The surface this nanobody covers is mostly loop, with a little helix at its edges, and it offers a mix of nonpolar side chains, charges and exposed backbone. It belongs to a Caudovirales tail fibre assembly protein from Burkholderia.

Target sequence: MAYTNEHMVFTLMEMYPHLAHWKDYKVAHPCCPVSGEQNADPWIVEWTAPDVKPRAEWVLDYFHEHEEEICAKLARYHRDDKLRFSDQFASLPSDAPPYLVDRHAKIVEYRAKLRDIENLPGWPLEVEWPEFPQ

Starting nanobody: QVQLQESGGGLVQAGGSLRLSCAASGRSISNYAIGWYRQAPGKERELVATINSVGIIGYADSVRGRFTIARDNAKNTVYLQMNSLNPEDTAVYYCNAFYRERGEDDSERYWGQGTQVTVSS

Predicted complex (target, then binder):
Amino acid sequence: MAYTNEHMVFTLMEMYPHLAHWKDYKVAHPCCPVSGEQNADPWIVEWTAPDVKPRAEWVLDYFHEHEEEICAKLARYHRDDKLRFSDQFASLPSDAPPYLVDRHAKIVEYRAKLRDIENLPGWPLEVEWPEFPQ
Amino acid sequence: QVQLQESGGGLVQAGGSLRLSCAASGRSISNYAIGWYRQAPGKERELVATINSVGIIGYADSVRGRFTIARDNAKNTVYLQMNSLNPEDTAVYYCNAFYRERGEDDSERYWGQGTQVTVSS
């Protein structure tokens, strides 16, 4: 399983409940300049908190010790974002043609799957998200 | 409102040990990040050790392995055990309590009055 910027941020949120990303610290990872893909673990690029800055390896160790809990929280964060995006499709115009009524029914089903997140494949470590309906 | 009072400072020979206490009153500090800082004459105040509400501990490199920070929420007190002291540890030691609700701009920060630690050679 990959260890991404988001995994590190959510780990730091657990380790430091009084601190916030982009306010007290910033996280980054290097990318391959050709593919744009992550090519090494993230690290803390800025730390302005009063706490002693943790070493990246201590954060990674904490992540592994609490992996399921942290990944579950991250997955719910992504689920909530997907629900927020789909809110714009949750209503029909009063004069909606049949194809929009059919799509709305698919949107309702998509949102139901998101709300039942614990039954999605790969939960909680690597969730397989339902595809957004067309 | 939180009031912090340090105690346990004094004069000690090099190689010796001291235990500082930071007693809090007015409110429980269980949700606060607690730090020990020190300031030698003519120098800037520097961070020595921290312990936060979930037990994450950090030490400055200059004291790692010699100092130990511990929190006792039942007594509303934080301790700093200082072993293998050397003259460069001579300073006024201050306790600090810090709290900020995640996402807020405003924070609460309280300082004690300090306790003198003097290490003779």

Residues are numbered sequentially along each chain, not by an antibody scheme. Every structure and outcome here is computed, and none is measured.

At the outset, the binder's CDR2 lies against target Met15 to His18, Asp51, Val52 and Tyr62. CDR3 reaches target Met13, Pro17 to Ala20, Lys23, Asp24 and Pro50, while CDR1 touches target His18. Each trial makes one or more swaps in the binder and is compared with the parent, the best design up to that point.

If Ala33→Pro were made in CDR1, would you call the result a stronger or weaker binder?

Prediction: Neither; comparable to before. Proline rests against target His18 as alanine does, so one small nonpolar side chain seems to stand in for another. Nearby, binder Arg102 gains contact with target Leu19, and binder Asn52 loses contact with target His18. The parent stays.

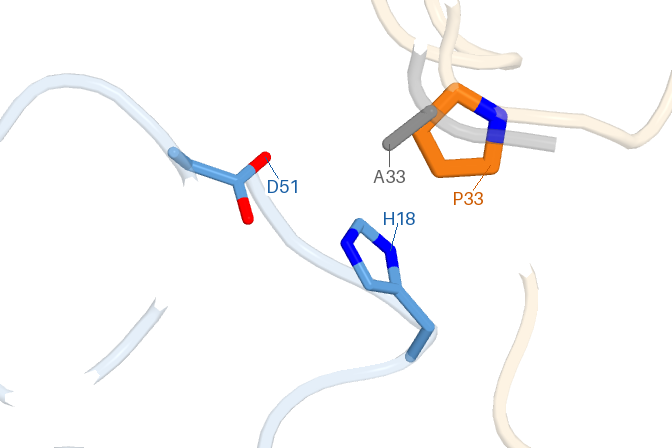
Ala33→Pro beside target His18 and Asp51, with the old side chain gray, the new one orange and target residues blue. The close-ups each come from a single predicted structure, whose polar contacts are dashed; the description keeps to bonds found in a majority of the models.

Would Gly58→Val in CDR2, with Arg100→Ile, Arg102→Phe and Gly103→Tyr in CDR3, disrupt binding to the target?

Prediction: Yes, severely. The variant has no reliable placement, and we discard it. In the parent, Arg100 forms a salt bridge with target Asp24, and Arg102 hydrogen-bonds to the backbone of target Met13, Pro17 and Leu19. Isoleucine and phenylalanine side chains can do neither job. That is a plausible cause, though both glycines, which only skim the target, change too.

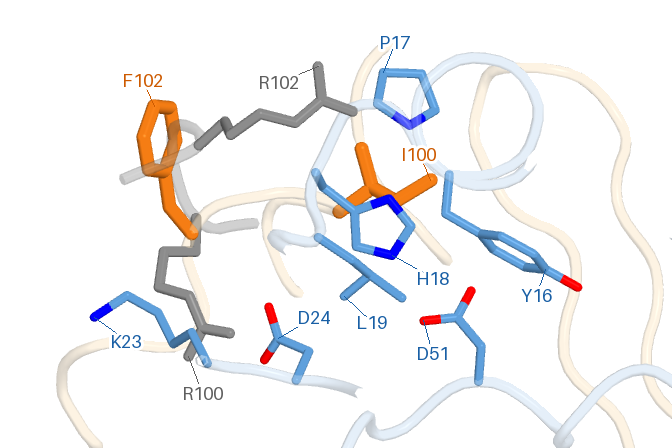
Arg102→Phe and Arg100→Ile laid onto the parent's pose, near target Tyr16 to Leu19, Lys23 and Asp24.

What's the likely effect of Asn52→Arg and Tyr59→Ser in CDR2, with Phe98→Ile and Arg100→Tyr in CDR3?

Prediction: Likely a large loss in binding. No dependable pose emerges, so the parent stands. Its Asn52 hydrogen-bonds to the backbone of target Met15, where a long arginine may not fit, and its Phe98 lies against target His18 and Pro50. Binder Tyr59 has little contact to lose, but the salt bridge from Arg100 is again given up. We cannot divide the blame.

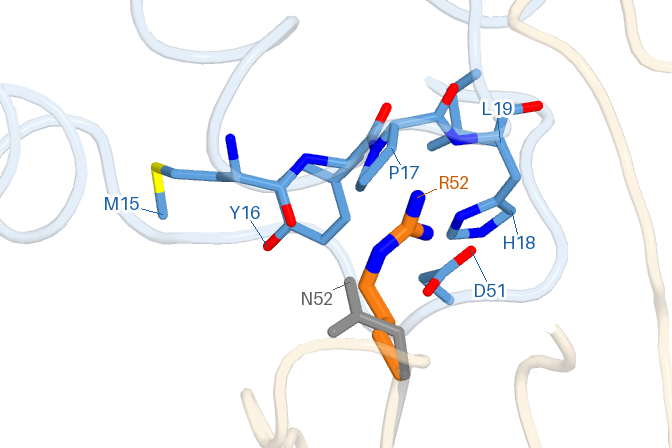
Asn52→Arg laid onto the parent's pose, near target Met15 to Leu19 and Asp51.

Would one anticipate a variant with Gly58→Ala, Phe98→Trp, Arg100→Pro and Glu104→Val to bind less well than the parent?

Prediction: Yes, weaker binding is anticipated. The pose is uncertain, and we keep the parent. Proline cannot pair with target Asp24 and restricts the CDR3 backbone, while tryptophan needs more room beside target His18 and Pro50. Binder Gly58 and Glu104 merely graze target Val52 and Lys23, respectively. Any of these swaps could contribute.

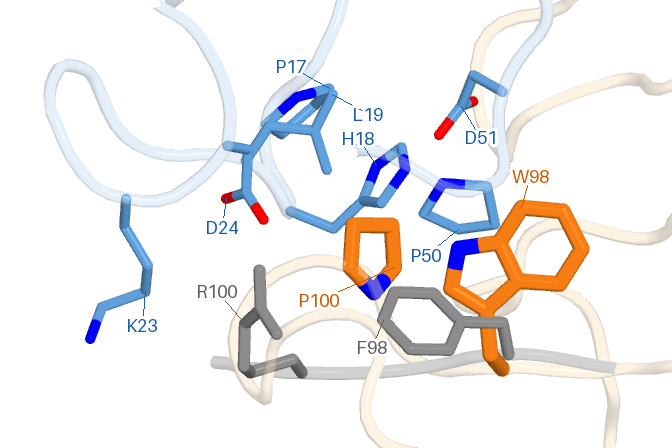
Arg100→Pro and Phe98→Trp laid onto the parent's pose, near target His18, Lys23, Asp24 and Pro50.

Does Asp105→Tyr, in CDR3, weaken binding?

Prediction: Yes, it does. The parent's aspartate forms a salt bridge with target Lys23, and with a bulky, neutral tyrosine there, the binder finds no convincing pose. Since this swap comes alone, we can infer that the position matters, probably through its charge. Asp105 stays.

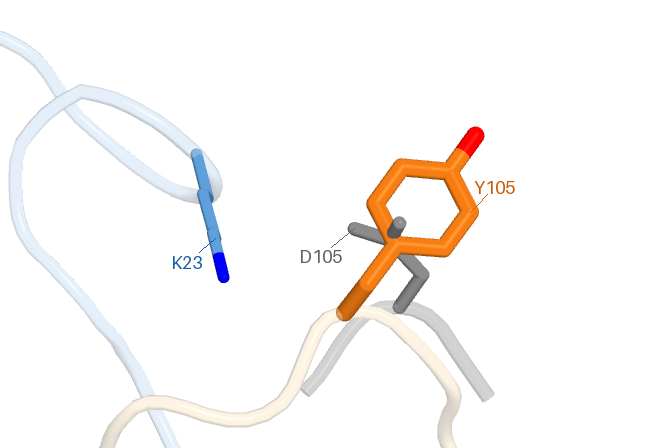
Asp105→Tyr beside target Lys23.

Make Thr50→His and Tyr59→Leu in CDR2, and Arg100→Gln and Gly103→Trp in CDR3. Would you call the result a stronger or weaker binder?

Prediction: Much weaker. The model cannot settle on a complex, and the swaps are dropped. The parent's Thr50 nestles against target Asp51 and Val52 and hydrogen-bonds to the latter's backbone, a fit that a histidine ring might spoil. Glutamine also lacks the charge that binder Arg100 offers target Asp24. The other two positions have only glancing contacts, but neither can be cleared.

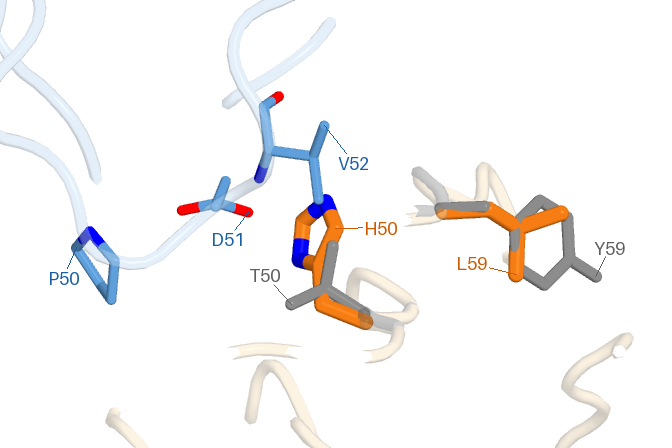
Thr50→His and Tyr59→Leu laid onto the parent's pose, near target Pro50, Asp51 and Val52.

Would Arg102→Lys by itself disrupt binding to the target?

Prediction: No, binding looks undisturbed. Yet the lysine holds no lasting contact, whereas arginine bonds to the target backbone and lies against target Met13, Pro17 and Ala20. A new backbone hydrogen bond between binder Glu104 and target Lys23 may compensate in part, but the contacts do not fully explain the tie. The parent keeps its arginine.

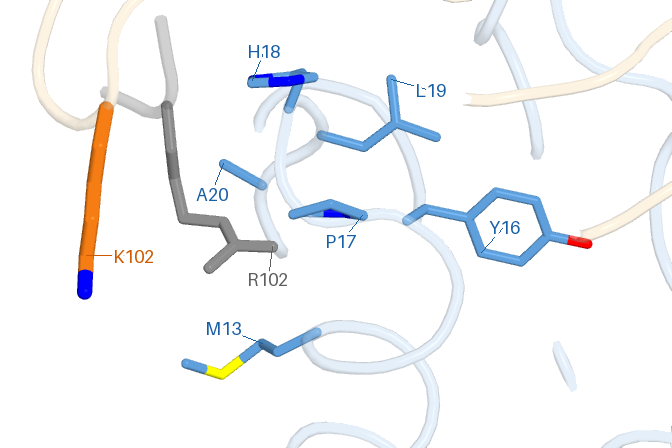
Arg102→Lys beside target Met13 and Tyr16 to Ala20.

What's the likely effect of Arg102→Lys combined with Ser53→Arg, Gly58→Trp and Phe98→Ile?

Prediction: Likely a large loss in binding. There is no trustworthy pose, and nothing is carried forward. Lysine alone is tolerated in this parent, so suspicion falls on the other swaps or the combination. Tryptophan adds great bulk near target Val52, and isoleucine removes the ring beside target His18 and Pro50. The parent's Ser53 only brushes target Pro17.

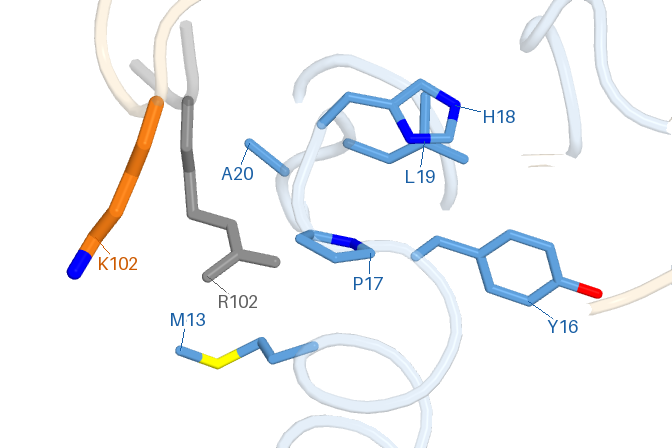
Arg102→Lys laid onto the parent's pose, near target Met13 and Tyr16 to Ala20.

Would one anticipate a variant with Ser28→Thr in CDR1, Ser53→Arg and Val54→Arg in CDR2, and Gly103→Asp in CDR3 to bind less well than the parent?

Prediction: No; one would anticipate better binding. Binder Arg53 lies firmly against target Pro17. Binder Arg54 keeps valine's contact with that proline, adds target Met15 and hydrogen-bonds to target Tyr62. Arginine may suit this spot because its hydrocarbon stem covers nonpolar surface while its tip reaches polar groups.

Binder Thr28 makes no steady contact, and Asp103 just grazes target Lys23. Elsewhere, binder Arg100 gains a hydrogen bond to the backbone of target His18, and Arg102 reaches the target's Leu19 with a close contact. No swap can claim sole credit, and all four enter the new parent.

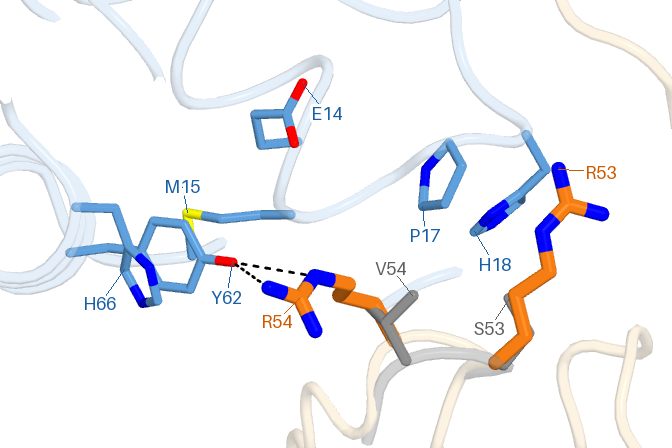
Val54→Arg and Ser53→Arg near target Glu14, Met15, Pro17 and Tyr62.

Does Glu104→Asp, in CDR3, weaken binding?

Prediction: No, binding looks unaffected. Both residues make a backbone hydrogen bond with target Lys23, and the charge is conserved, so a shorter side chain probably matters little. Binder Arg100 gains contact with that lysine, while Arg54 loses target Met15. Glu104 stays.

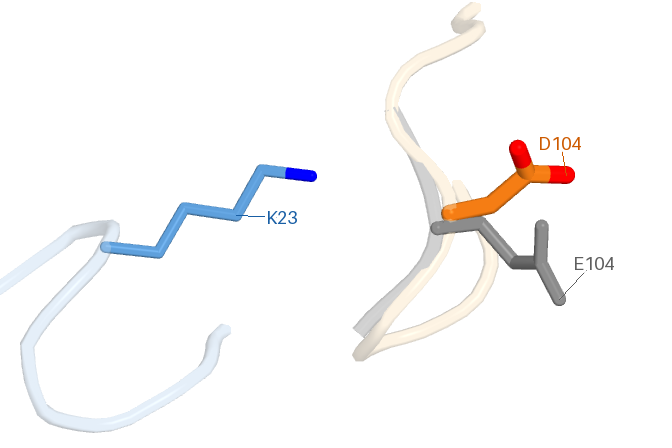
Glu104→Asp beside target Lys23.

If Asp103→Tyr were made, would you call the result a stronger or weaker binder?

Prediction: Stronger. Aspartate hardly reaches target Lys23, whereas tyrosine settles against target Ala20, a small nonpolar patch that a ring can cover. Binder Arg100 also gains contact with target Lys23, and Arg102 with target His18, suggesting a snugger CDR3. Tyrosine at this position was part of an earlier losing set, which shows how a group can hide a useful swap. Tyr103 joins the parent.

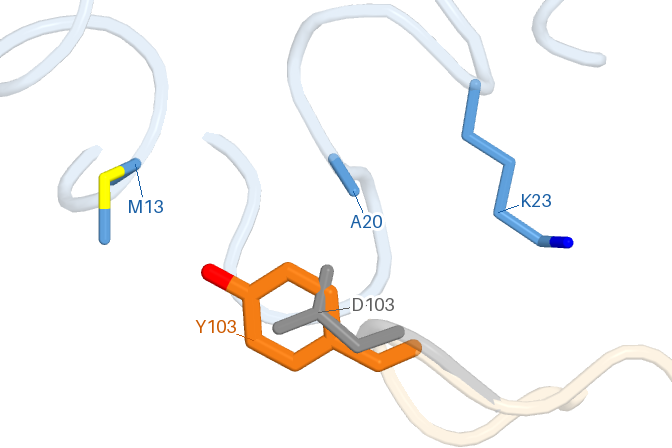
Asp103→Tyr near target Met13, Ala20 and Lys23.

Would Arg102→Lys disrupt binding in this new parent?

Prediction: Yes, binding is disrupted. Here arginine hydrogen-bonds to the backbone of target Met13, Tyr16, Pro17 and Leu19 and fits closely along that loop. Lysine keeps only contact with target Leu19 and Ala20, and binder Phe98 loses target His18. Why did the same swap cost nothing before? Perhaps the arginine is now better seated, so there is more to lose. We retain it.

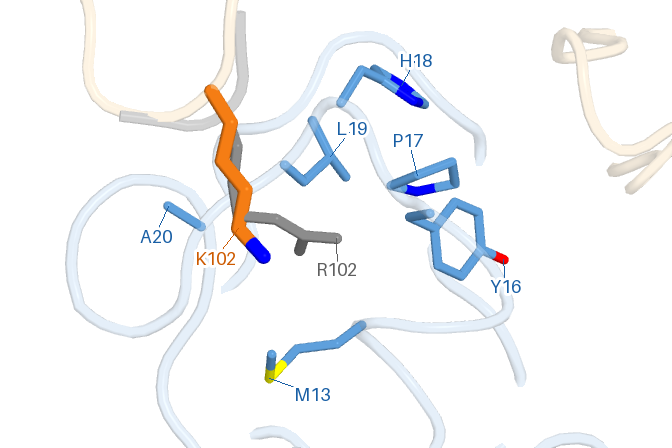
Arg102→Lys in the Tyr103 parent, beside target Met13 and Tyr16 to Ala20.

What's the likely effect of Phe98→Tyr, in CDR3?

Prediction: Likely no real change. Either ring lies against target His18 and Pro50, and the added hydroxyl finds no partner on the target. The shared ring seems to do the work, and Phe98 stays.

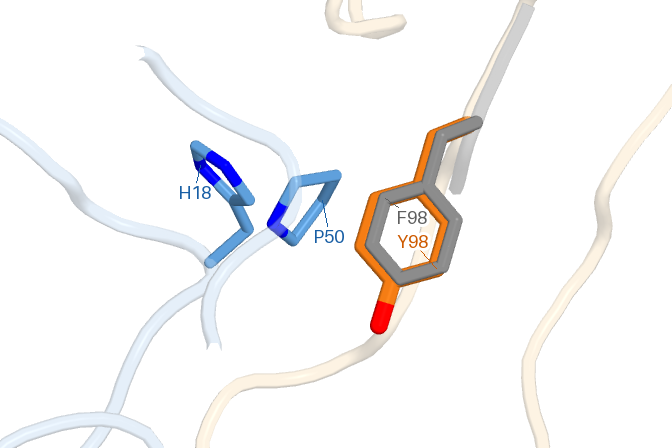
Phe98→Tyr beside target His18 and Pro50.

Would one anticipate the Asn52→Ser variant to bind less well than the parent?

Prediction: Yes, far weaker binding is anticipated. Asparagine hydrogen-bonds to the backbone of target Met15 and touches target His18; with serine, no credible pose remains. Serine is polar too, but may be too short to reach. With the earlier arginine variant also faring poorly, albeit among other swaps, this CDR2 site seems to need a particular length and shape. Asn52 is kept.

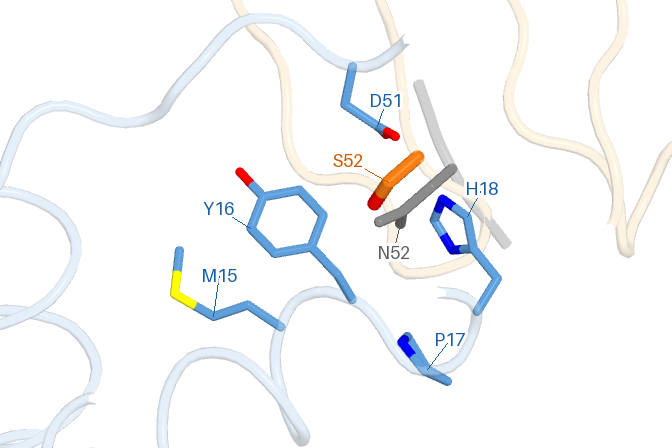
Asn52→Ser near target Met15 to His18 and Asp51.

Does Arg102→Ile weaken binding?

Prediction: Yes, greatly. The binder adopts a different pose, with isoleucine against target Phe85, away from the loop that arginine grips. A branched hydrocarbon side chain cannot donate hydrogen bonds to the target backbone. Lysine at least keeps length and charge, which may be why it fares less badly. The parent is unchanged.

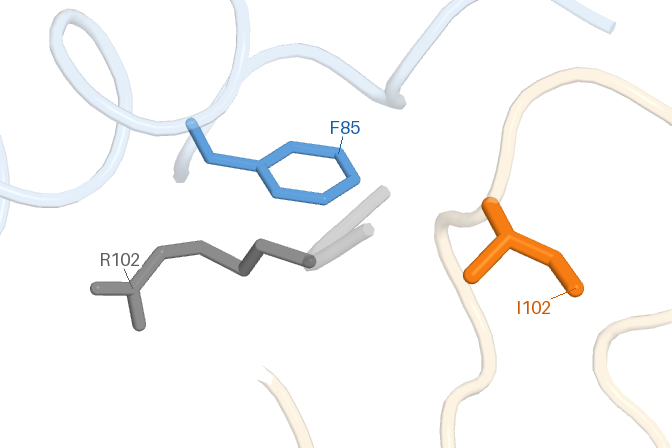
Arg102→Ile beside target Phe85, with the parent laid onto the new pose.

If Gly58→Ala were made alone, would you call the result a stronger or weaker binder?

Prediction: Weaker. Glycine only skims target Val52, but with alanine the pose shifts: the new residue meets target His29 and Cys31, and binder Arg102 loses target His18. Perhaps the original fit leaves no room for a side chain, or CDR2 needs glycine's flexibility. Either would agree with the losing sets that placed valine, alanine or tryptophan here. Gly58 stays.

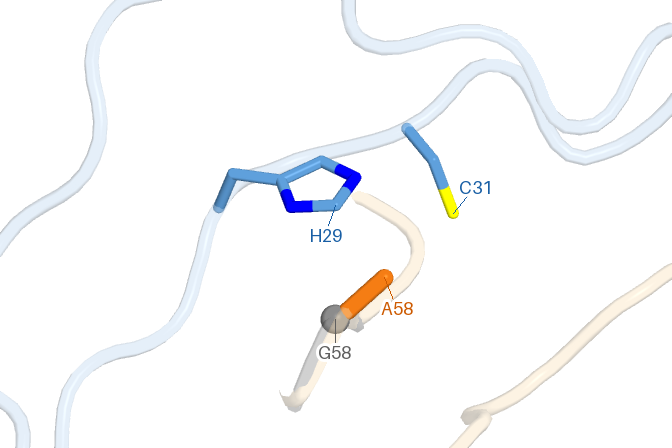
Gly58→Ala near target His29 and Cys31, with the parent laid onto the new pose.

Would Ala33→Val, in CDR1, disrupt binding to the target?

Prediction: No, it enhances binding. In this parent, alanine scarcely meets target His18, while valine presses against both His18 and Asp51. Binder Asn52 gains a hydrogen bond to target Asp51, although Phe98 loses target His18. Valine's branches appear to fill a gap, reaching an aspartate that proline did not in the starting design. This becomes the parent.

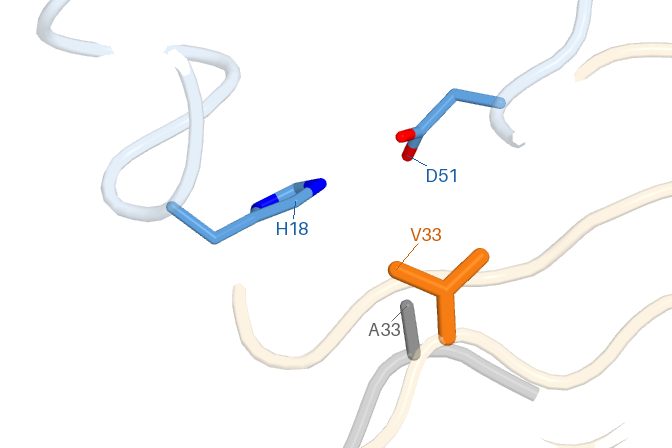
Ala33→Val beside target His18 and Asp51.

What's the likely effect of Arg53→Pro in CDR2, with Arg100→Lys, Tyr103→Leu and Arg109→Phe in CDR3?

Prediction: Likely a large loss in binding. The variant cannot be placed with confidence. It replaces the side chains that cover target Pro17 and Ala20. Lysine keeps the charge at binder position 100, but may not both pair with target Asp24 and bond to the backbone of target His18 as arginine does. Binder Arg109 only brushes target Pro50. No cause is isolated, and the parent stands.

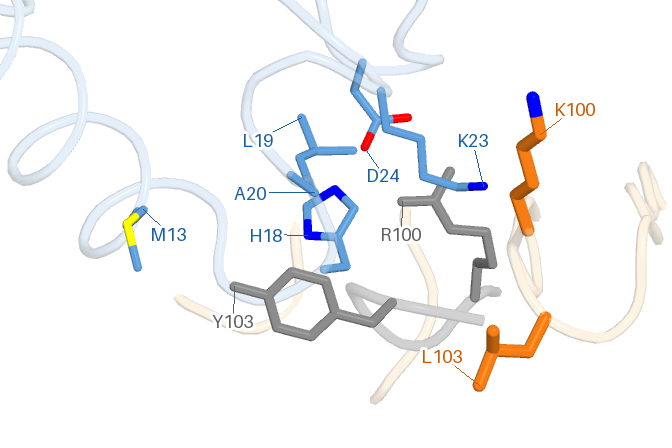
Arg100→Lys and Tyr103→Leu laid onto the parent's pose, near target His18, Ala20, Lys23 and Asp24.

The best design overall thus carries Ser28→Thr, Ala33→Val, Ser53→Arg, Val54→Arg and Gly103→Tyr. It is predicted to bind far better than the starting nanobody, through a confidently modelled interface.

Final sequence: QVQLQESGGGLVQAGGSLRLSCAASGRTISNYVIGWYRQAPGKERELVATINRRGIIGYADSVRGRFTIARDNAKNTVYLQMNSLNPEDTAVYYCNAFYRERYEDDSERYWGQGTQVTVSS

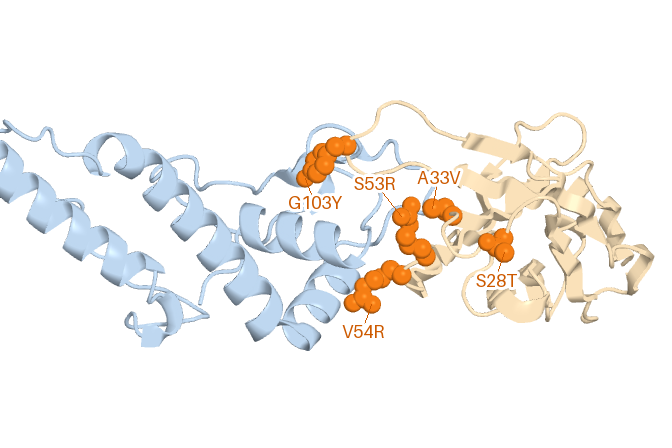
The whole final complex, with the target pale blue, the binder pale orange and side chains that differ from the start as orange spheres.

So what does this target want from a binder? The predictions favor hydrogen bonds to the exposed backbone from target Met13 to Leu19, supplied especially by binder Asn52 and Arg102. They favor complementary charges, with binder Asp105 facing target Lys23 and Arg100 facing target Asp24, although Arg100 was never swapped alone.

Around that core, they favor a small branched side chain at binder 33 against target His18 and Asp51, tyrosine at 103 over target Ala20, and phenylalanine or tyrosine at 98 beside target Pro50. Arginines at binder 53 and 54 suit target Pro17 and its surroundings, with the caveat that they arrived in a group. Binder Leu47 and Thr50 hold target Val52, and Ile56 covers target Met15, Tyr16 and Tyr62, though none is tested singly.

Binder position 104 accepts either acidic residue. The predictions argue against shortening Asn52, adding a side chain at Gly58, replacing Asp105 with a neutral ring, or making position 102 hydrophobic. Even lysine there, tolerated at the start, is predicted to weaken binding once the surrounding fit has improved.